Researcher: The target is a bacterial putative restriction endonuclease domain-containing protein.

Target sequence: MASMATMPVSRPLTIEDFETIRDAAVDGRRYELVDGSLVVTPSPSWRHQVVSSRLMAALLASDPDPDRLVVLHAPLDVRLSTDSVVQPDLMVFDTDEPGPRRPVLAVEILSPSTRHIDMGLKWSRYAAAGIGHYWMVDPEEPSVTAWLLEGGAYVEDGRASGDDPVALRRPWSVTLVPADLVRGA

Starting binder: MSKNDREALERLIPFLQQVVADNPDESFIVQPAVQPDPDDPRKNILTMVATASNGEVLSKDERYLKG

A model of the two together, with the target as the first chain:
Amino acid sequence: MASMATMPVSRPLTIEDFETIRDAAVDGRRYELVDGSLVVTPSPSWRHQVVSSRLMAALLASDPDPDRLVVLHAPLDVRLSTDSVVQPDLMVFDTDEPGPRRPVLAVEILSPSTRHIDMGLKWSRYAAAGIGHYWMVDPEEPSVTAWLLEGGAYVEDGRASGDDPVALRRPWSVTLVPADLVRGA
Amino acid sequence: MSKNDREALERLIPFLQQVVADNPDESFIVQPAVQPDPDDPRKNILTMVATASNGEVLSKDERYLKG
Repeated sequence: MASMATMPVSRPLTIEDFETIRDAAVDGRRYELVDGSLVVTPSPSWRHQVVSSRLMAALLASDPDPDRLVVLHAPLDVRLSTDSVVQPDLMVFDTDEPGPRRPVLAVEILSPSTRHIDMGLKWSRYAAAGIGHYWMVDPEEPSVTAWLLEGGAYVEDGRASGDDPVALRRPWSVTLVPADLVRGA
Repeated sequence: MSKNDREALERLIPFLQQVVADNPDESFIVQPAVQPDPDDPRKNILTMVATASNGEVLSKDERYLKG
């Protein structure tokens, strides 16, 4: 319990605080609120953009119902909770899902500066928000790891590295080859 | 929003701008804290720390908030 004399200003930033900070920014950076902490990330690299573009193309080409299953890319704020607003690199929304707009798939493309955040803090916040599918793409290995939310925790749904294909069935069927995502980048 | 919360936010924005300018290639995490001054509880101290994803402190600043 905090001191009876005064309570500290909430260590968690509110969404209103976050929006004020982000709106004041003129630096071209990605601003996210994760568990009440502000996360500031540099603009994406060329390689990150190539991987993002190729993965977007693979998702769009395999999408079985594009009027219902909408594939989007950052920047787009996704409110996960009262103290978390994130911008996944890629997202899939099912327009038949009732309630607040949350993706059925979030994809993070790892970079050296964000790896620990994506593998730790965001992992836990995505799970707590009930995001059913979470993919991590590591351009350096290269690898794709797909996580499925079961019973409040993520379990590995599929993984491949290098030239090995991974056949994923969720949220729909798509086969990815990690080396193809990064080739020439 | 309380007066201290508003002042804390007004101080946080320029702190972030300086961290960004000084660290163009870093991702960082910030969570401000406000605590009463132990020597004068009518005053509050704002602490702002920017930490890289690997745990390294990139910048730290402490400011009194107006009462």

Modeller: All structures and effects here are computed predictions, and none is confirmed by experiment.

Researcher: What happens with leucine in place of Phe28 and lysine in place of Val34, both in the binder's first strand?

Modeller: Predicted binding is much weaker. Leu28 keeps the backbone hydrogen bond to target Val40 but loses the ring's packing there. Lys34 loses the backbone pairing with target Val9, and nearby target Arg11 may repel it. Either edit could be responsible, and the starting design remains the template.

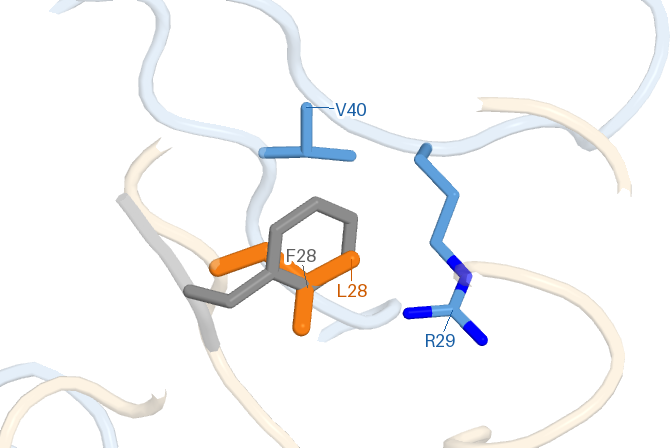
Leucine (orange) in place of binder Phe28 (gray) is shown with target Arg29 and Val40 (blue). The close-ups each come from a single predicted structure, whose polar contacts are dashed; the text goes by what most predictions agree on, which may be fewer bonds.

Researcher: And tyrosine in place of Pro24, in a binder loop, with tryptophan in place of Phe28?

Modeller: This mutant is expected to reduce affinity sharply. Yet Tyr24 retains the backbone bond to target Arg29, and Trp28 still pairs with and rests against target Val40. Binder Leu12 loses touch with target Ile21, but that hardly explains so large a drop.

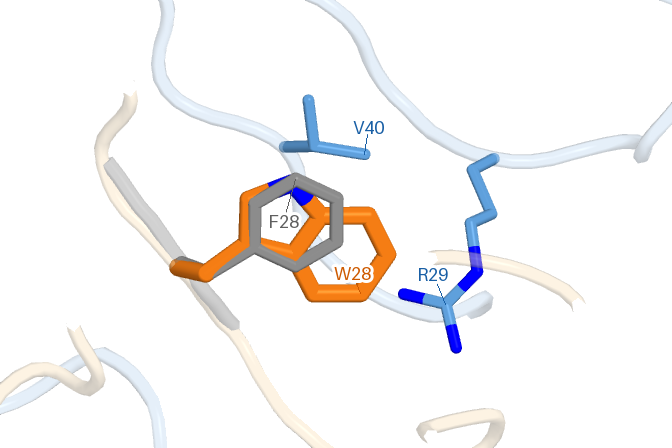
Tryptophan in place of binder Phe28 appears with target Arg29 and Val40.

Researcher: What about glutamate in place of Ala33 and alanine in place of Pro36, along the first strand?

Modeller: Both together are predicted to be tolerated, with no gain to carry forward. Old and new residues alike only graze the target, position 33 near its Arg11 and position 36 near its N-terminus.

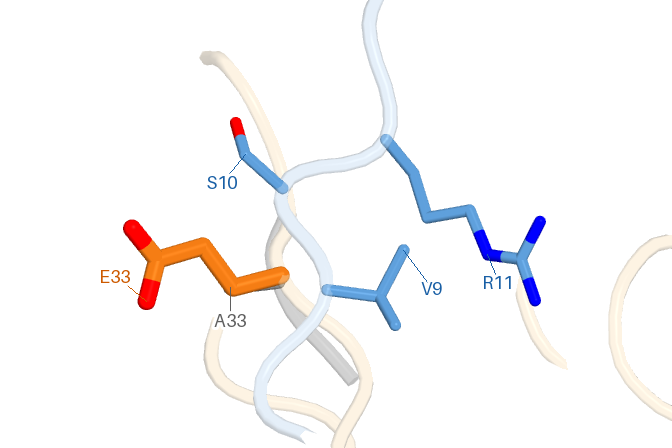
Glutamate in place of binder Ala33 is shown with target Val9, Ser10 and Arg11.

Researcher: Leucine in place of Val20, in the first helix, with glutamate in place of Val34?

Modeller: Predicted binding is about the same, so the template stands. Glu34 preserves the pairing with target Val9 and adds a salt bridge to target Arg11. Leu20 keeps contact with target Arg29 but not Asp27, and the helix loses packing on target Ile21 and Ala24. Gains and losses may cancel.

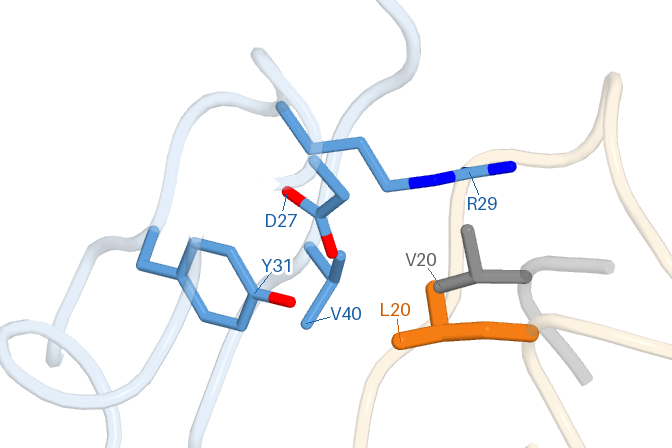
Leucine in place of binder Val20 appears with target Asp27, Arg29, Tyr31 and Val40.

Researcher: How about arginine in place of Asp5, in that helix, and asparagine in place of Gln31, in the first strand?

Modeller: Affinity is expected to stay level, and neither is kept. Arg5 forms salt bridges with target Glu16 and Asp17, where aspartate had no stable partner. The shorter Asn31 gives up the hydrogen bond to target Ser37, perhaps offsetting that.

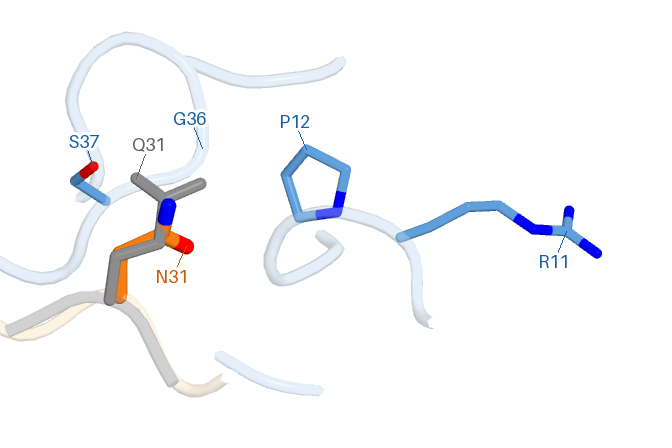
Asparagine in place of binder Gln31 is shown with target Arg11, Pro12, Gly36 and Ser37.

Researcher: What does tryptophan in place of Phe15, in the first helix, do alongside leucine in place of Pro32, in the first strand?

Modeller: The pair is predicted to boost binding and becomes the template. Pro32 lay against target Leu13. Leucine does too, while also packing on target Arg11 and hydrogen-bonding to its backbone. Proline lacks the amide hydrogen that strand pairing uses, so this plausibly explains the gain. Position 15 has no lasting target contact either way, though an indirect contribution remains possible.

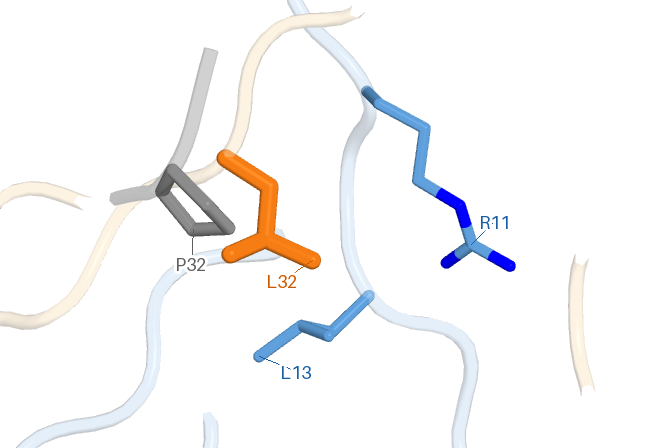
Leucine in place of binder Pro32 appears with target Arg11 and Leu13.

Researcher: Histidine in place of Leu12, in the first helix, and phenylalanine in place of Leu58, in the third strand?

Modeller: This is expected to enhance affinity, and both edits join the template. Oddly, His12 gives up leucine's contact with target Ile21, and position 58 stays off the interface. The helix may settle differently: binder Arg6 gains a salt bridge to target Glu16, and binder Glu10 and Ile13 take over from Leu9 against target Thr20. Neither edit can be credited alone.

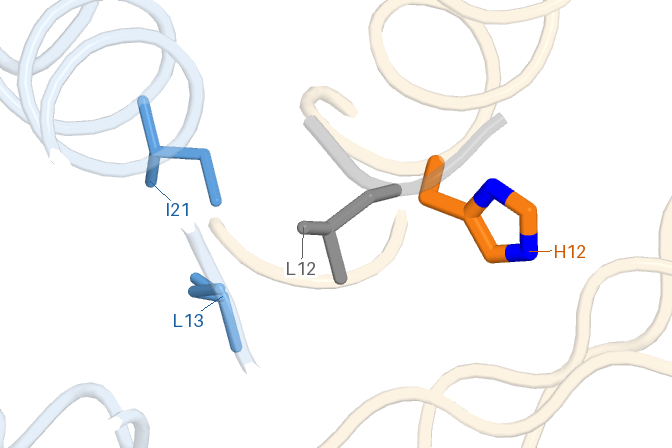
Histidine in place of binder Leu12 is shown with target Leu13 and Ile21.

Researcher: Within that helix, what about alanine in place of Arg6 and arginine in place of Gln17?

Modeller: Predicted binding hardly moves, leaving the template unchanged. Arg17 bonds to the backbone of target Ala24, as glutamine did. Ala6 loses the salt bridge to target Glu16, while binder Asp5 picks one up with target Arg11, possibly compensating.

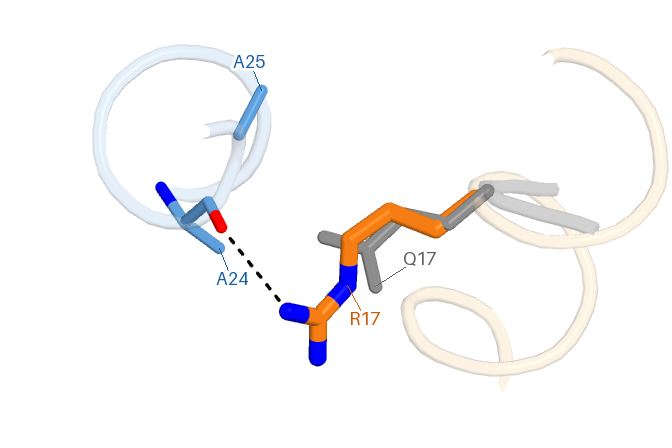
Arginine in place of binder Gln17 appears with target Ala24 and Ala25.

Researcher: Leucine in place of Asn23 and alanine in place of Ser27, in the loop before the first strand?

Modeller: That is predicted to be severely damaging, so both are dropped. Ala27 nestles against target Thr41, Ser113 and Thr114, but has no hydroxyl to bond with the Ser113 backbone. Leu23 gains a backbone bond to target Arg29, while the binder's helix loses contacts with target Glu16 and Ala24. The missing hydroxyl is a likely cause, though not isolated.

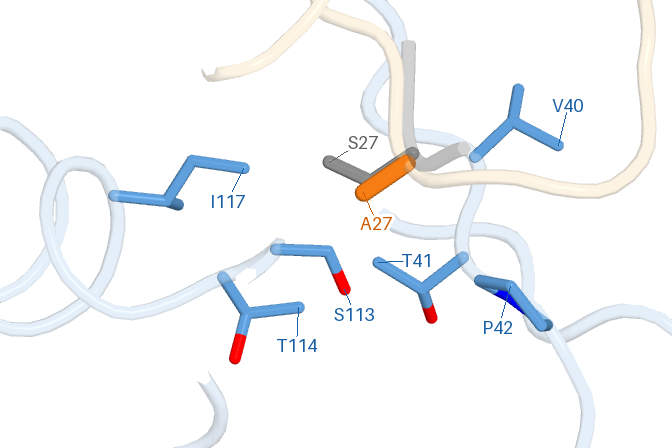
Alanine in place of binder Ser27 is shown with target Val40, Thr41, Pro42, Ser113, Thr114 and Ile117.

Researcher: Serine in place of Ala33, with glutamate in place of Val34?

Modeller: The mutant is predicted to be tolerated, without displacing the template. Ser33, like alanine, only skims the target's loop from Pro8 to Arg11. Glu34 maintains the pairing with target Val9 and leans on Arg11, here without a salt bridge.

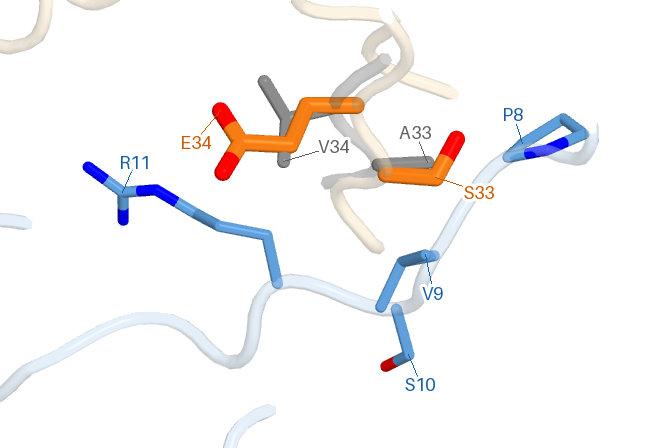
Serine in place of binder Ala33 and glutamate in place of Val34 appear with target Pro8, Val9, Ser10 and Arg11.

Researcher: Proline in place of Val30 and glycine in place of Val34, both in the first strand?

Modeller: These are predicted to diminish binding greatly and are discarded. Pro30 touches target Leu38 and Val40 but loses valine's backbone bond to Leu38. Gly34 loses the pairing with target Val9, and binder Gln31 lets go of target Ser37. Proline cannot donate a backbone hydrogen bond and glycine is very flexible, so both probably loosen the strand.

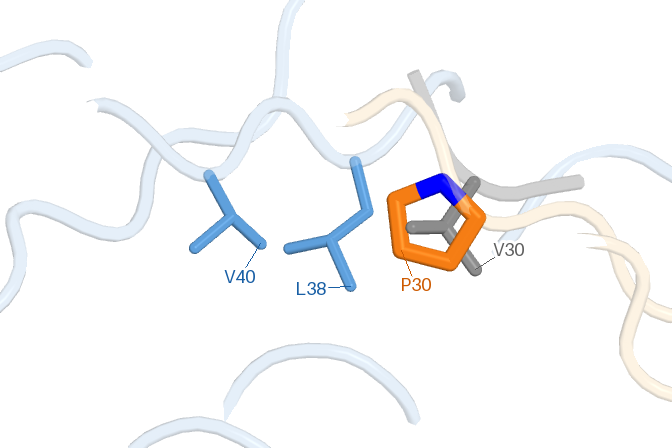
Proline in place of binder Val30 is shown with target Leu38 and Val40.

Researcher: And leucine in place of Gln17, with isoleucine in place of Val30?

Modeller: No real change in affinity is expected, and the template holds. Leu17 trades the hydrogen bond to target Ala24 for nonpolar contact with Ala24 and Ala25. Ile30, branched and strand-friendly like valine, keeps the pairing and packing with target Leu38 and also reaches Val40.

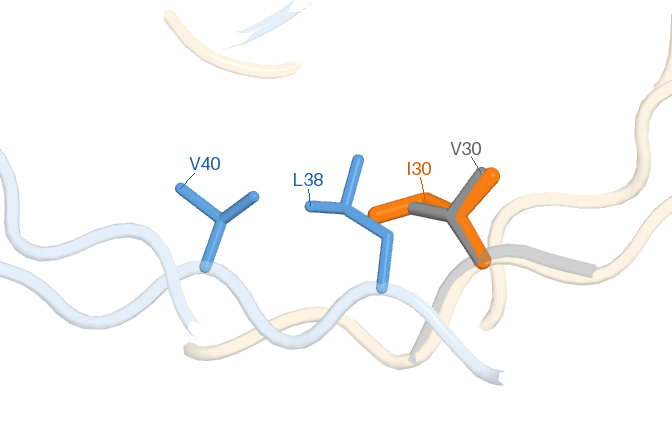
Isoleucine in place of binder Val30 appears with target Leu38 and Val40.

Researcher: Arginine in place of Gln35, in the first strand, and glutamine in place of Lys60, in the third?

Modeller: Predicted binding is similar, so neither is adopted. Arg35 still lies against target Pro8 but loses glutamine's bond to the backbone of target Thr6, which seems dispensable. Position 60 has no persistent target contact before or after.

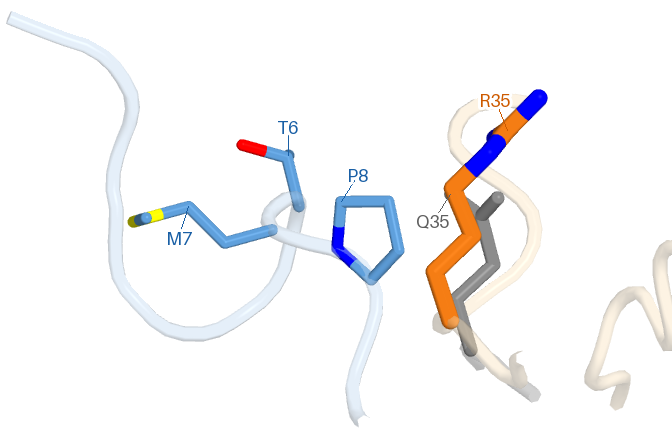
Arginine in place of binder Gln35 is shown with target Thr6, Met7 and Pro8.

Researcher: What of glutamate in place of Val34, with glutamate in place of Arg42, in a binder loop?

Modeller: The combination is predicted to be neutral and is not kept. Glu34 again pairs with target Val9 and rests on Arg11. The charge reversal at position 42 makes no stable target contact, just as arginine made none.

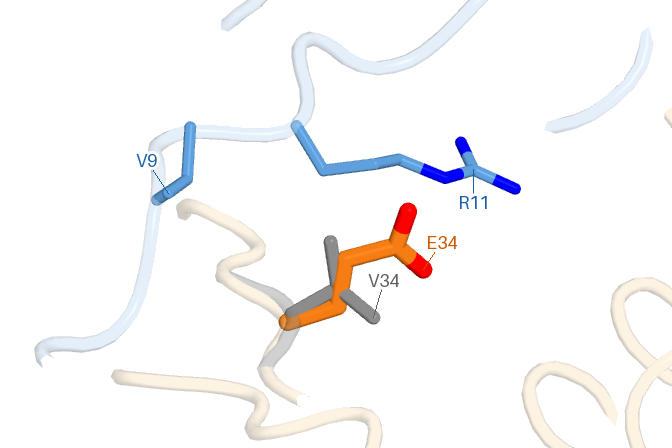
Glutamate in place of binder Val34 appears with target Val9 and Arg11.

Researcher: Serine in place of Met1, at the binder's N-terminus, and tryptophan in place of Pro24?

Modeller: Affinity is expected to be essentially unchanged, and the template stays. Ser1 loses methionine's contact with target Glu16. Trp24 keeps the backbone bond to target Arg29, so a large ring can fit here. That hints that Trp28 hurt the earlier mutant more than Tyr24, although the templates differ.

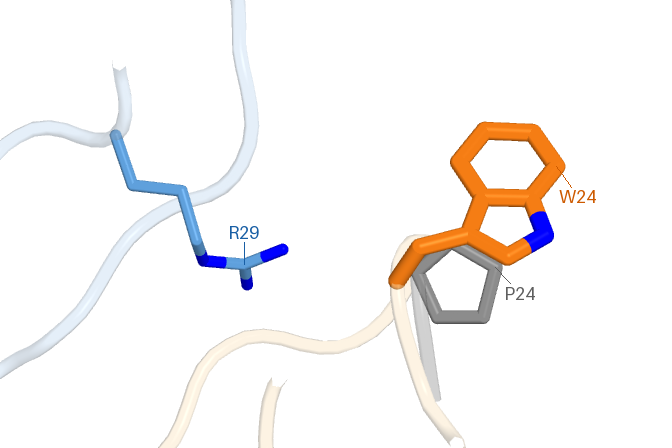
Tryptophan in place of binder Pro24 is shown with target Arg29.

Researcher: Which design comes out best, and what does this target want?

Modeller: The best carries His12, Trp15, Leu32 and Phe58. Its modelled interface is confident, and its predicted binding is much stronger than the starting design's.

Final binder: MSKNDREALERHIPWLQQVVADNPDESFIVQLAVQPDPDDPRKNILTMVATASNGEVFSKDERYLKG

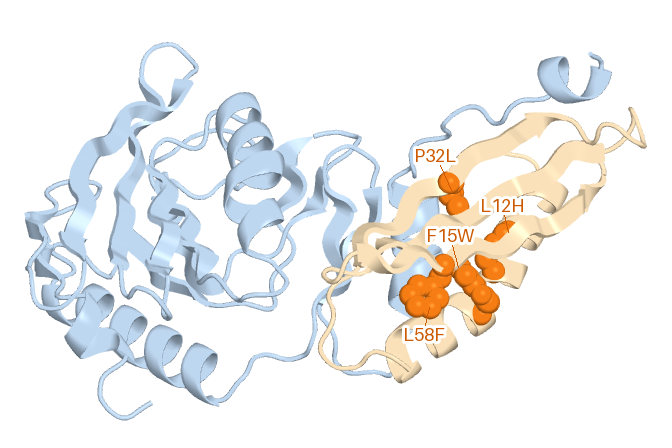
The final complex shows the target in pale blue, the binder in pale orange and the changed side chains as orange spheres.

Modeller: The predictions favor a binder strand whose positions 28, 30, 32 and 34 pair with the backbone of target Val40, Leu38, Arg11 and Val9. Phenylalanine suits 28, valine or isoleucine 30, leucine 32, and valine or glutamate 34. They also favor serine at 27, bonding to target Ser113, beside binder Ile29 against target Ile117. In the binder's helix, nonpolar Ile13 covers target Thr20, Ile21 and Ala24, while Val20 meets target Arg29 and Val40. Extra salt bridges alone bring no clear predicted advantage.

The edits to avoid are leucine or tryptophan at 28, alanine at 27, proline at 30, and lysine or glycine at 34. Each appears only alongside another edit, so its individual cost is an inference.